A cysteine on a helix, with an arginine, a methionine and a tyrosine for neighbors, lay in the middle of the modelled binding site on the target, a DUF3850 domain-containing protein from Alteromonadaceae. The binder was a nanobody (VHH) of 119 residues, and each round compared a variant with the best design so far. All structures, and all verdicts on whether a swap strengthened, weakened or preserved binding, came from computation rather than measurement.

Target sequence: MQSGITRFTQVGDWIFEVKMVRALRVEKYGQPYDAVSTLTANGDNLYIDTQLTRQHNELSREDCMAFYEFARQLEMKQIQYDKLRNGERQSRIVEIVENQRPRAQVHLARVK

Starting nanobody: QVQLQESGGGLVQAGGSLRLSCAASERISDIIFIGWYRQAPGKEREFVATISAYGSISYADSVKGRFTISRDNAKNTVYLQMNSLKPEDTAVYYCAALTFEDGEFIYYWGQGTQVTVSS

Residues are numbered sequentially along each chain, not by an antibody scheme. In the starting model, the nanobody's CDR1 and CDR2 loops met the target helix bearing Arg61, Cys64, Met65, Tyr68 and Glu69. CDR3 reached from that helix to the target's strand residues Tyr81, Lys83, Arg92 and Val94, while framework and CDR2 residues covered a target loop at Val97 and Glu98.

In the first round, predicted binding stayed level with p.Phe105Tyr in CDR3. The phenylalanine had rested against target Cys64, Tyr81 and Val94, with a backbone hydrogen bond to Tyr81. Tyrosine kept all of this, touched target Tyr68 and formed a hydrogen bond to the backbone of Cys64. The cost of taking a hydroxyl out of water may have cancelled the added contacts, and phenylalanine was retained.

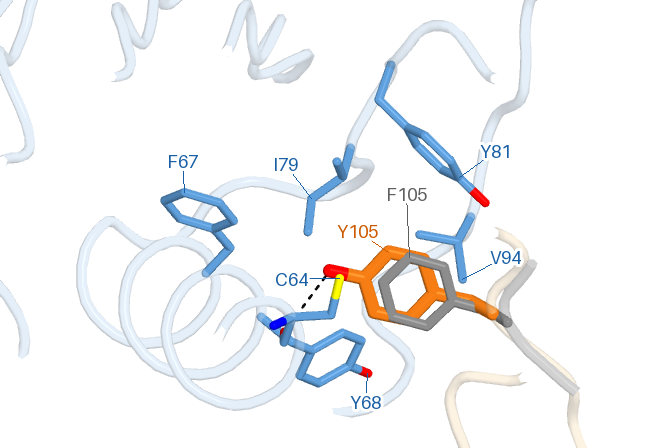
The p.Phe105Tyr swap, with the old side chain in gray, the new one in orange and target residues, including Cys64, Tyr68, Tyr81 and Val94, in blue. In every panel, a dashed line is a polar contact in that particular model; the text goes by what most predictions agree on, which may be fewer bonds.

The p.Ile32Val variant, altered in CDR1, was expected to bind on a par with the best design so far. Valine is a carbon shorter than isoleucine, yet it lay against the same target residues, Met65 and Tyr68. Either branched hydrophobic side chain apparently sufficed, and isoleucine stayed.

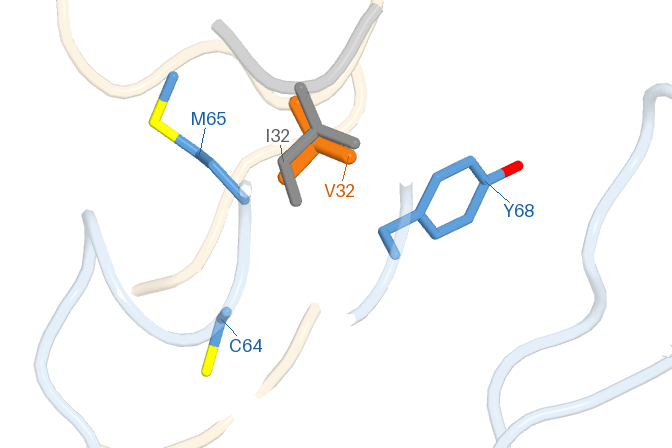
The p.Ile32Val swap beside target Cys64, Met65 and Tyr68.

The CDR3 swap p.Glu104Tyr seemed to hurt predicted binding. Glutamate had lain along target Lys83 and Arg92 and formed salt bridges with both. Tyrosine still touched them and found a hydrogen bond to target Arg85, but a neutral ring was probably a poor substitute for a negative charge on this basic patch.

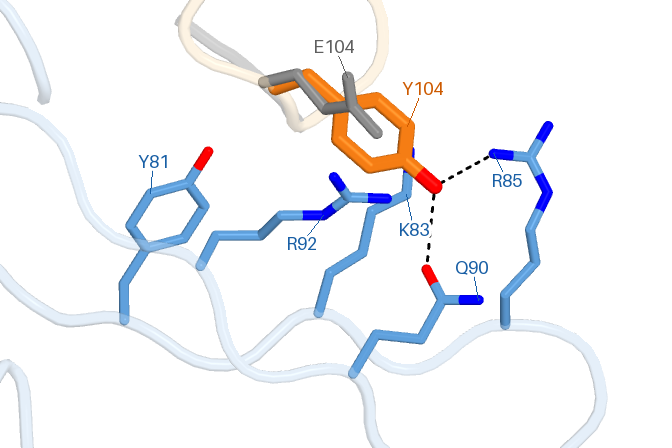
The p.Glu104Tyr swap with target Lys83, Arg85 and Arg92.

The computed verdict on p.Glu26Asp in CDR1 together with p.Gly103Val in CDR3 was neutral for binding. The shorter acid at binder position 26 lost the salt bridge to target Arg61. Valine preserved the glycine's backbone hydrogen bond to target Tyr81 and added packing against Glu58 and Lys83, while binder Asp102 gained a salt bridge to target Arg85. Losses and gains may have balanced, or each may have mattered little. Neither swap was kept.

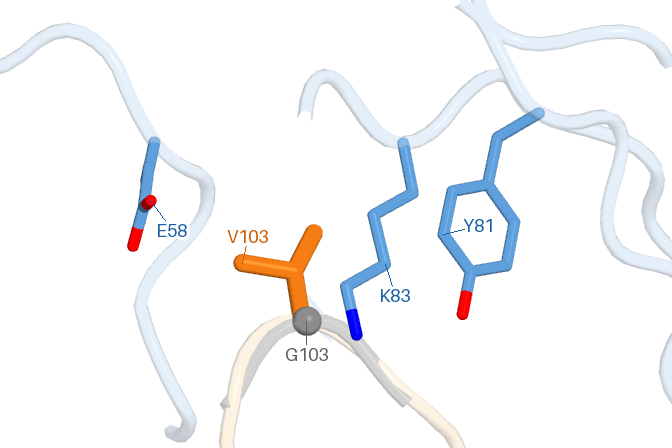
The p.Gly103Val swap near target Glu58, Tyr81 and Lys83.

Modelled binding strength for p.Tyr107Trp seemed level with that of the best design so far. The CDR3 tyrosine had touched target Val106, whereas tryptophan touched target Val97. Trading one hydrophobic partner for a similar one offered no evident advantage, and tyrosine remained.

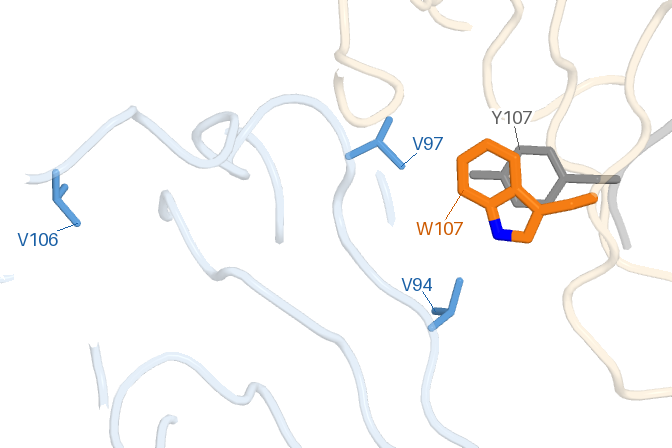
The p.Tyr107Trp swap with target Val94, Val97 and Val106.

Given p.Asp30Met in CDR1 and p.Tyr54Phe in CDR2, predicted binding held steady. Aspartate had only grazed target Arg61 and Met65; methionine settled against Arg61, which lost its contact with binder Phe100. At binder position 54, the ring stayed on target Met65 and Ala66 but, without its hydroxyl, no longer reached Glu69. The pair seemed merely to redistribute contacts along the helix and was set aside.

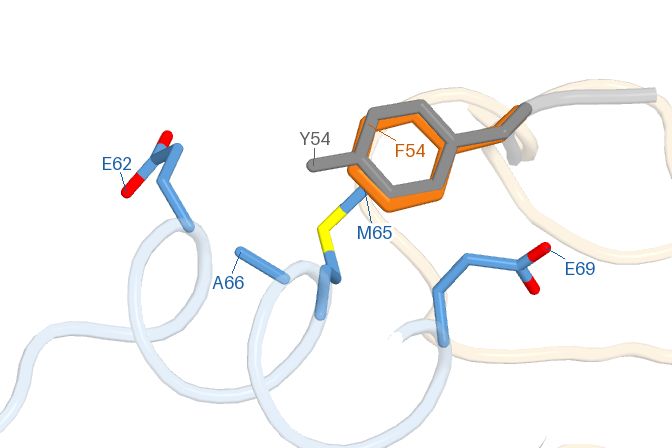
The p.Tyr54Phe swap beside target Met65, Ala66 and Glu69.

The p.Phe100Glu variant was expected to bind more weakly than the best design so far. This CDR3 phenylalanine had nestled against target Leu59, Arg61 and Cys64. Glutamate touched Ser60, Arg61 and Cys64 and accepted a hydrogen bond from the Arg61 backbone, but it left Leu59 and made no salt bridge with the arginine. Binder Glu104 also lost its salt bridge to target Lys83. Extra packing by binder Ile32 and Phe105 did not compensate, suggesting that the aromatic surface was valuable.

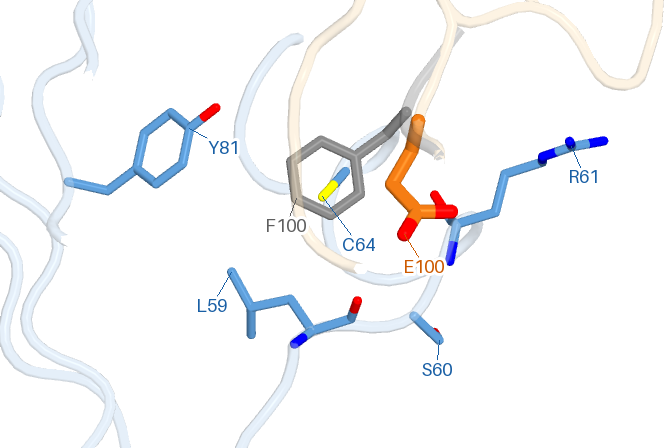
The p.Phe100Glu swap among target Leu59, Ser60, Arg61 and Cys64.

In CDR2, p.Ser52Thr appeared to help computed binding. Serine had scarcely reached target Glu69, whereas threonine formed a hydrogen bond with it. Both carry a hydroxyl, so the added methyl group may have worked by holding that hydroxyl toward the carboxylate. This variant replaced the starting nanobody as the best design so far.

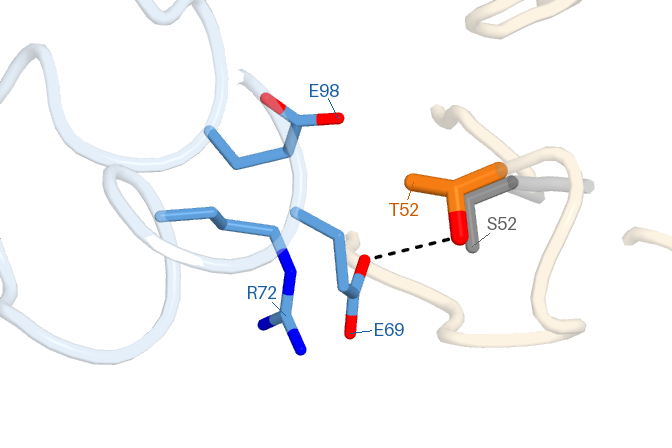
The p.Ser52Thr swap with target Glu69, Arg72 and Glu98.

The next round combined p.Thr52Leu with p.Phe100Trp, and the pair was predicted to stabilize binding. Leucine gave up the hydrogen bond to target Glu69 and instead packed against Tyr68 and Glu69. Tryptophan kept the phenylalanine's contacts with target Leu59, Arg61 and Cys64 and extended to Tyr81. It also donated a hydrogen bond to the Leu59 backbone, which a phenyl ring cannot do, and a backbone hydrogen bond to Arg61 appeared. The richer contacts made tryptophan a plausible contributor, but neither swap was tested alone. Both were carried forward.

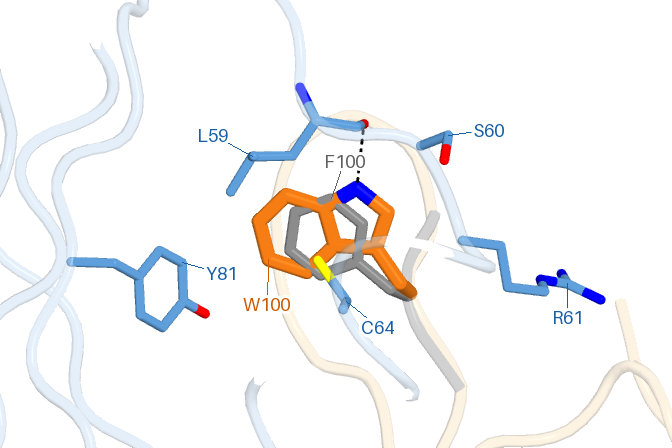
The p.Phe100Trp swap among target Leu59, Arg61, Cys64 and Tyr81.

For p.Asp30Gly with p.Ser58Ile, modelled binding strength was far lower than for the best design so far. Binder Asp30 had by now acquired a backbone hydrogen bond to target Arg61, and glycine lost it. In CDR2, isoleucine kept the serine's contact with target Glu98 and reached Arg72, but binder Thr50 stopped packing against Glu98, and binder Leu52 traded target Glu69 for Arg72. Glycine may have loosened CDR1, or a bulky nonpolar group may have fitted badly among charged residues. The round could not separate these explanations.

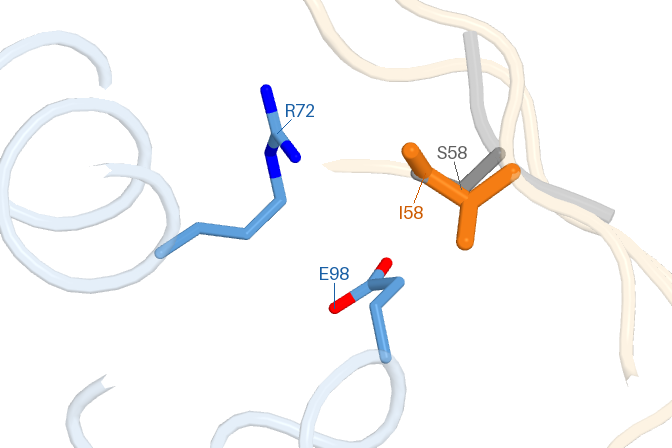
The p.Ser58Ile swap beside target Arg72 and Glu98.

With p.Trp100Lys, predicted binding dropped steeply. Lysine retained only the contact with target Cys64 and the backbone hydrogen bond to Arg61. Gone were the packing against target Leu59, Arg61 and Tyr81 and the hydrogen bond to the Leu59 backbone. A thin, flexible chain presumably could not cover the surface that the indole had occupied, and its positive charge may have been unwelcome near the arginine. As a single swap, this was direct evidence that the model depended on binder Trp100.

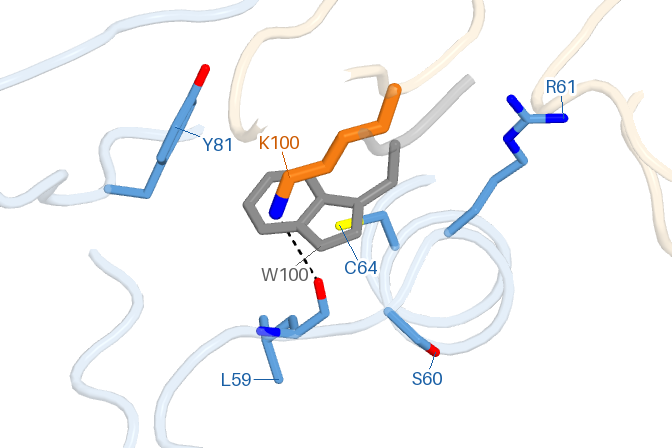
The p.Trp100Lys swap with target Leu59, Arg61, Cys64 and Tyr81.

The variant carrying p.Thr50His and p.Leu52Trp, both in CDR2, was expected to bind less well than the best design so far. Histidine reproduced the threonine's hydrogen bond and packing with target Glu98, and tryptophan added target Met65 to the leucine's partners. However, the nanobody shifted on the target. Binder Glu26 lost its salt bridge to target Arg61, and binder Ile32 came away from target Cys64 and Tyr68. Although some new contacts formed elsewhere, the larger side chains probably fitted only at the expense of CDR1.

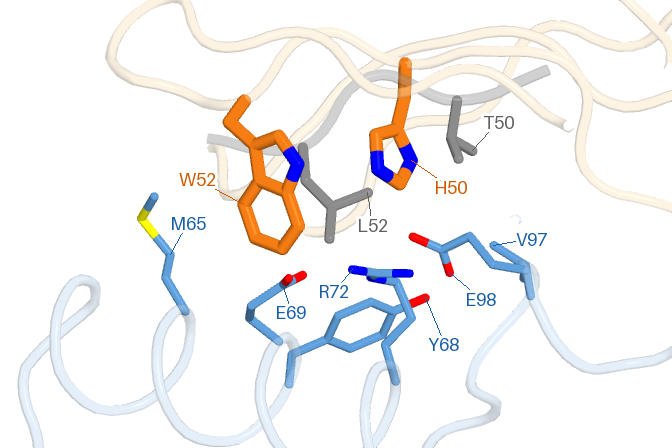
The p.Thr50His and p.Leu52Trp swaps with target Met65, Tyr68, Glu69 and Glu98.

The swap p.Asp30Glu seemed not to matter for computed binding. Both acids made the same backbone hydrogen bond to target Arg61, an interaction that need not depend on side chain length. Aspartate was retained.

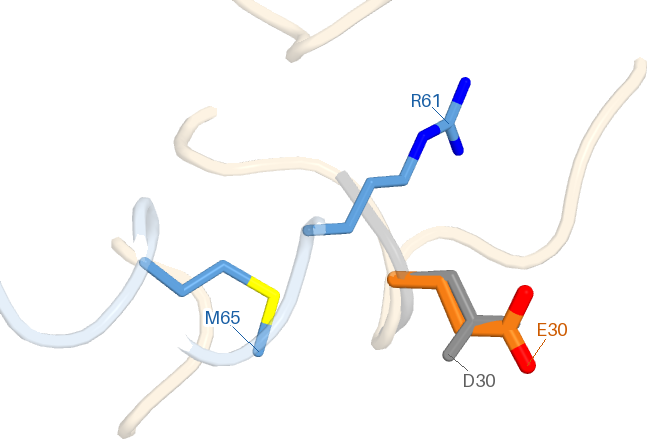
The p.Asp30Glu swap near target Arg61 and Met65.

Together, p.Leu52Tyr and p.Trp100His were predicted to destabilize binding. Tyrosine stayed against target Tyr68, left Glu69 and formed a hydrogen bond to Glu98. Histidine preserved the hydrogen bond to the target's Leu59 backbone, but its smaller ring no longer packed against Leu59 or Tyr81. The nanobody again moved, separating binder Glu26 from target Arg61 and binder Ile32 from target Tyr68. Either swap could have been responsible, though the hydrogen bonds evidently did not make up for what was lost.

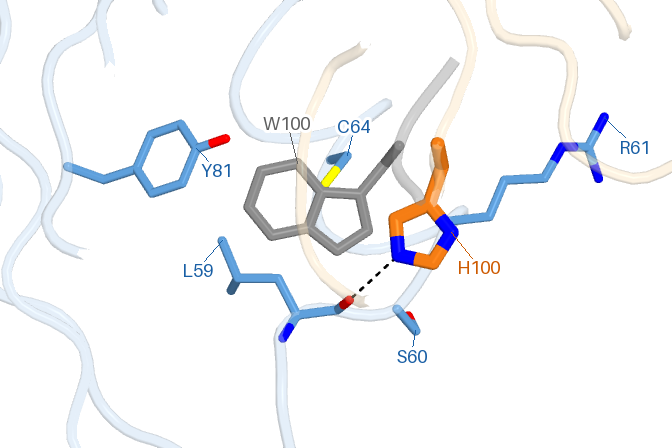
The p.Trp100His swap among target Leu59, Ser60, Arg61, Cys64 and Tyr81.

Modelled binding strength for p.Glu104Arg fell below that of the best design so far. Arginine lay against target Tyr81 and Arg92, but it forfeited the salt bridges to Lys83 and Arg92 and brought a positive charge close to the latter. Taken with the earlier tyrosine at this position, the result suggested that the negative charge was the useful feature of binder Glu104.

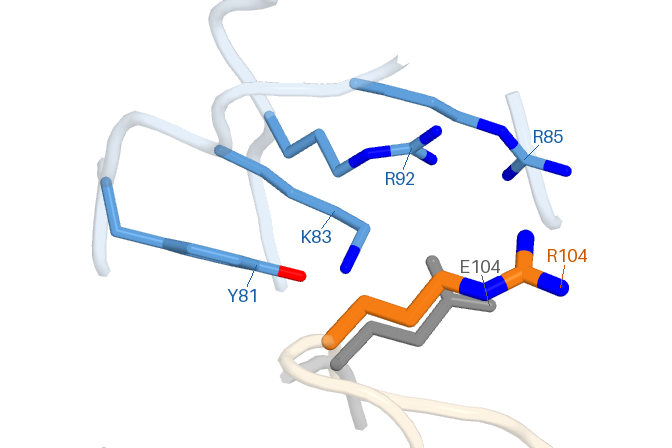
The p.Glu104Arg swap beside target Tyr81, Lys83 and Arg92.

Given p.Phe105Gly, predicted binding declined. Removing the ring ended the packing against target Cys64 and left only glancing contact with Tyr81 and Val94. Neighboring contacts lapsed too, including those of binder Ile32 with target Cys64 and binder Leu98 with target Val94. Since tyrosine had been tolerated here, an aromatic ring probably helped to hold this hydrophobic cluster together.

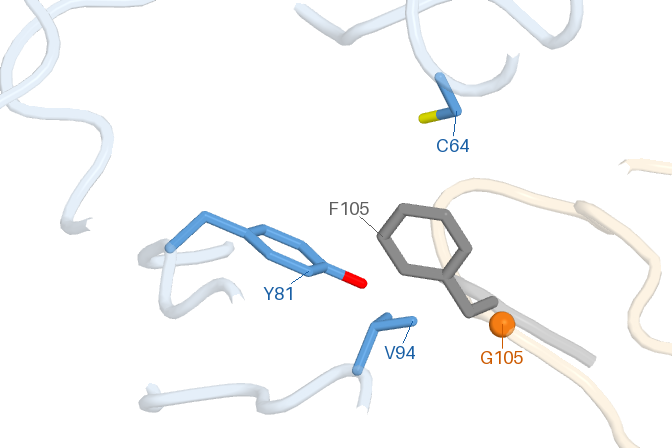
The p.Phe105Gly swap with target Cys64, Tyr81 and Val94.

The p.Asp30Val variant was expected to bind about as well as the best design so far, and it was not adopted. Valine lost the backbone hydrogen bond to target Arg61 and merely brushed Arg61 and Met65, while binder Leu52 picked up a contact with target Glu98. The hydrogen bond therefore looked dispensable, and its loss alone was unlikely to explain the large decline in the round that had placed glycine here.

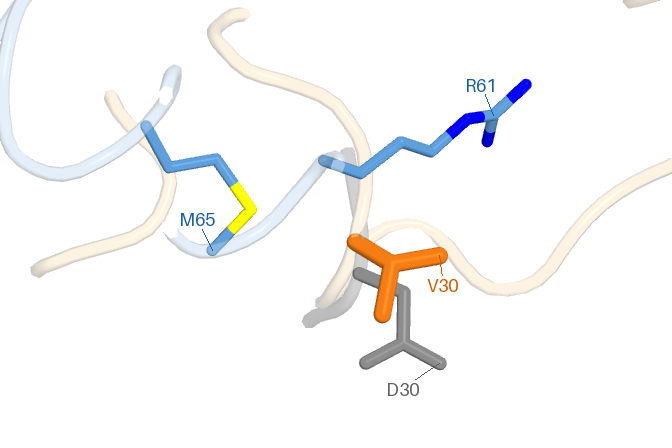
The p.Asp30Val swap near target Arg61 and Met65.

The CDR2 swap p.Ala53Met appeared to harm computed binding. Methionine touched target Met65, just as alanine had, and found no new partner. Nearby, binder Ile32, Leu52 and Tyr54 lost contact with target Cys64, Tyr68 and Glu69, respectively, although binder Tyr37 and Glu104 gained packing farther away. The longer side chain may have acted as a wedge where alanine had let the loops lie close to the helix.

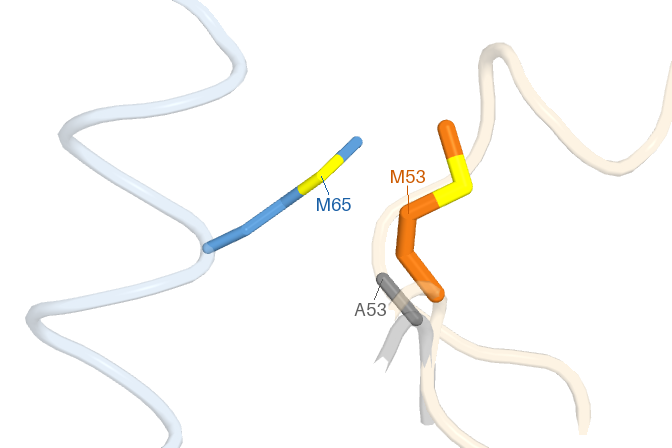
The p.Ala53Met swap beside target Met65.

The computed verdict on p.Phe33Val in CDR1 was stabilizing for binding, and the swap was kept. Phenylalanine had spanned target Tyr68 and Val97, whereas valine touched only Tyr68, and binder Asp102 lost a backbone hydrogen bond to target Lys83. These contacts did not explain the improvement. Relief of crowding was one possibility.

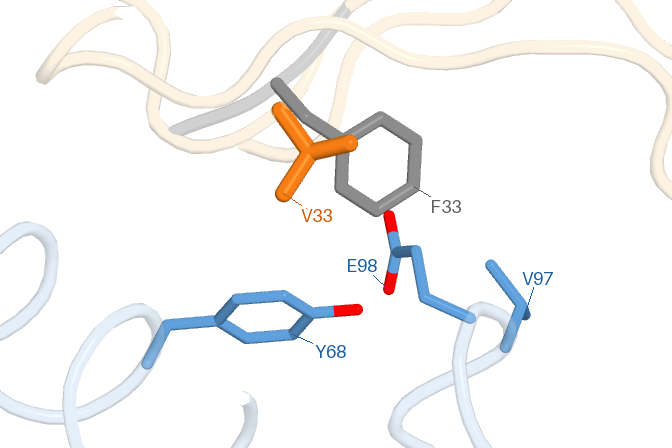
The p.Phe33Val swap with target Tyr68, Val97 and Glu98.

That variant was the best design overall. It differed from the start by p.Phe33Val, p.Ser52Leu (by way of threonine) and p.Phe100Trp. It was predicted to bind far better than the starting nanobody, and its interface was modelled with confidence.

Final nanobody: QVQLQESGGGLVQAGGSLRLSCAASERISDIIVIGWYRQAPGKEREFVATILAYGSISYADSVKGRFTISRDNAKNTVYLQMNSLKPEDTAVYYCAALTWEDGEFIYYWGQGTQVTVSS

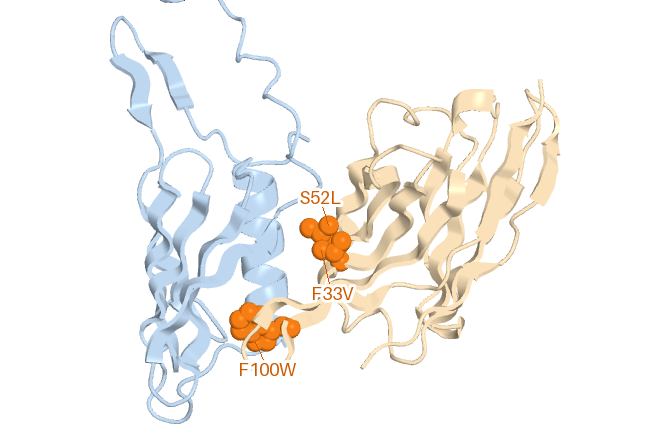
The whole final complex, with the target in pale blue, the binder in pale orange and the side chains that differ from the start as orange spheres.

The predictions favored a binder anchored through CDR3. Position 100 did best with a large aromatic side chain, tryptophan, which covered target Leu59, Arg61, Cys64 and Tyr81 and bonded to the target backbone. Position 104 called for a negative charge facing target Lys83 and Arg92, and position 105 for phenylalanine or tyrosine over target Cys64, Tyr81 and Val94. Along the target helix, the models preferred binder side chains of modest size: isoleucine or valine at 32, valine at 33 and alanine at 53. At 52, threonine outranked serine, and leucine did better still when introduced with Trp100. Binder positions 30 and 107 accepted some variation without benefit.

The predictions argued against a charged residue at binder position 100, loss of the acid at 104, removal of the ring at 105 and a long side chain at 53. They also disfavored large aromatics at 52, histidine at 50 or 100, and glycine at 30 with isoleucine at 58, though these were seen only in paired swaps. Overall, they favored filling the site beside target Leu59 and matching the charge of the basic strands, while keeping the CDR1 and CDR2 side chains compact enough for both loops to sit against the helix.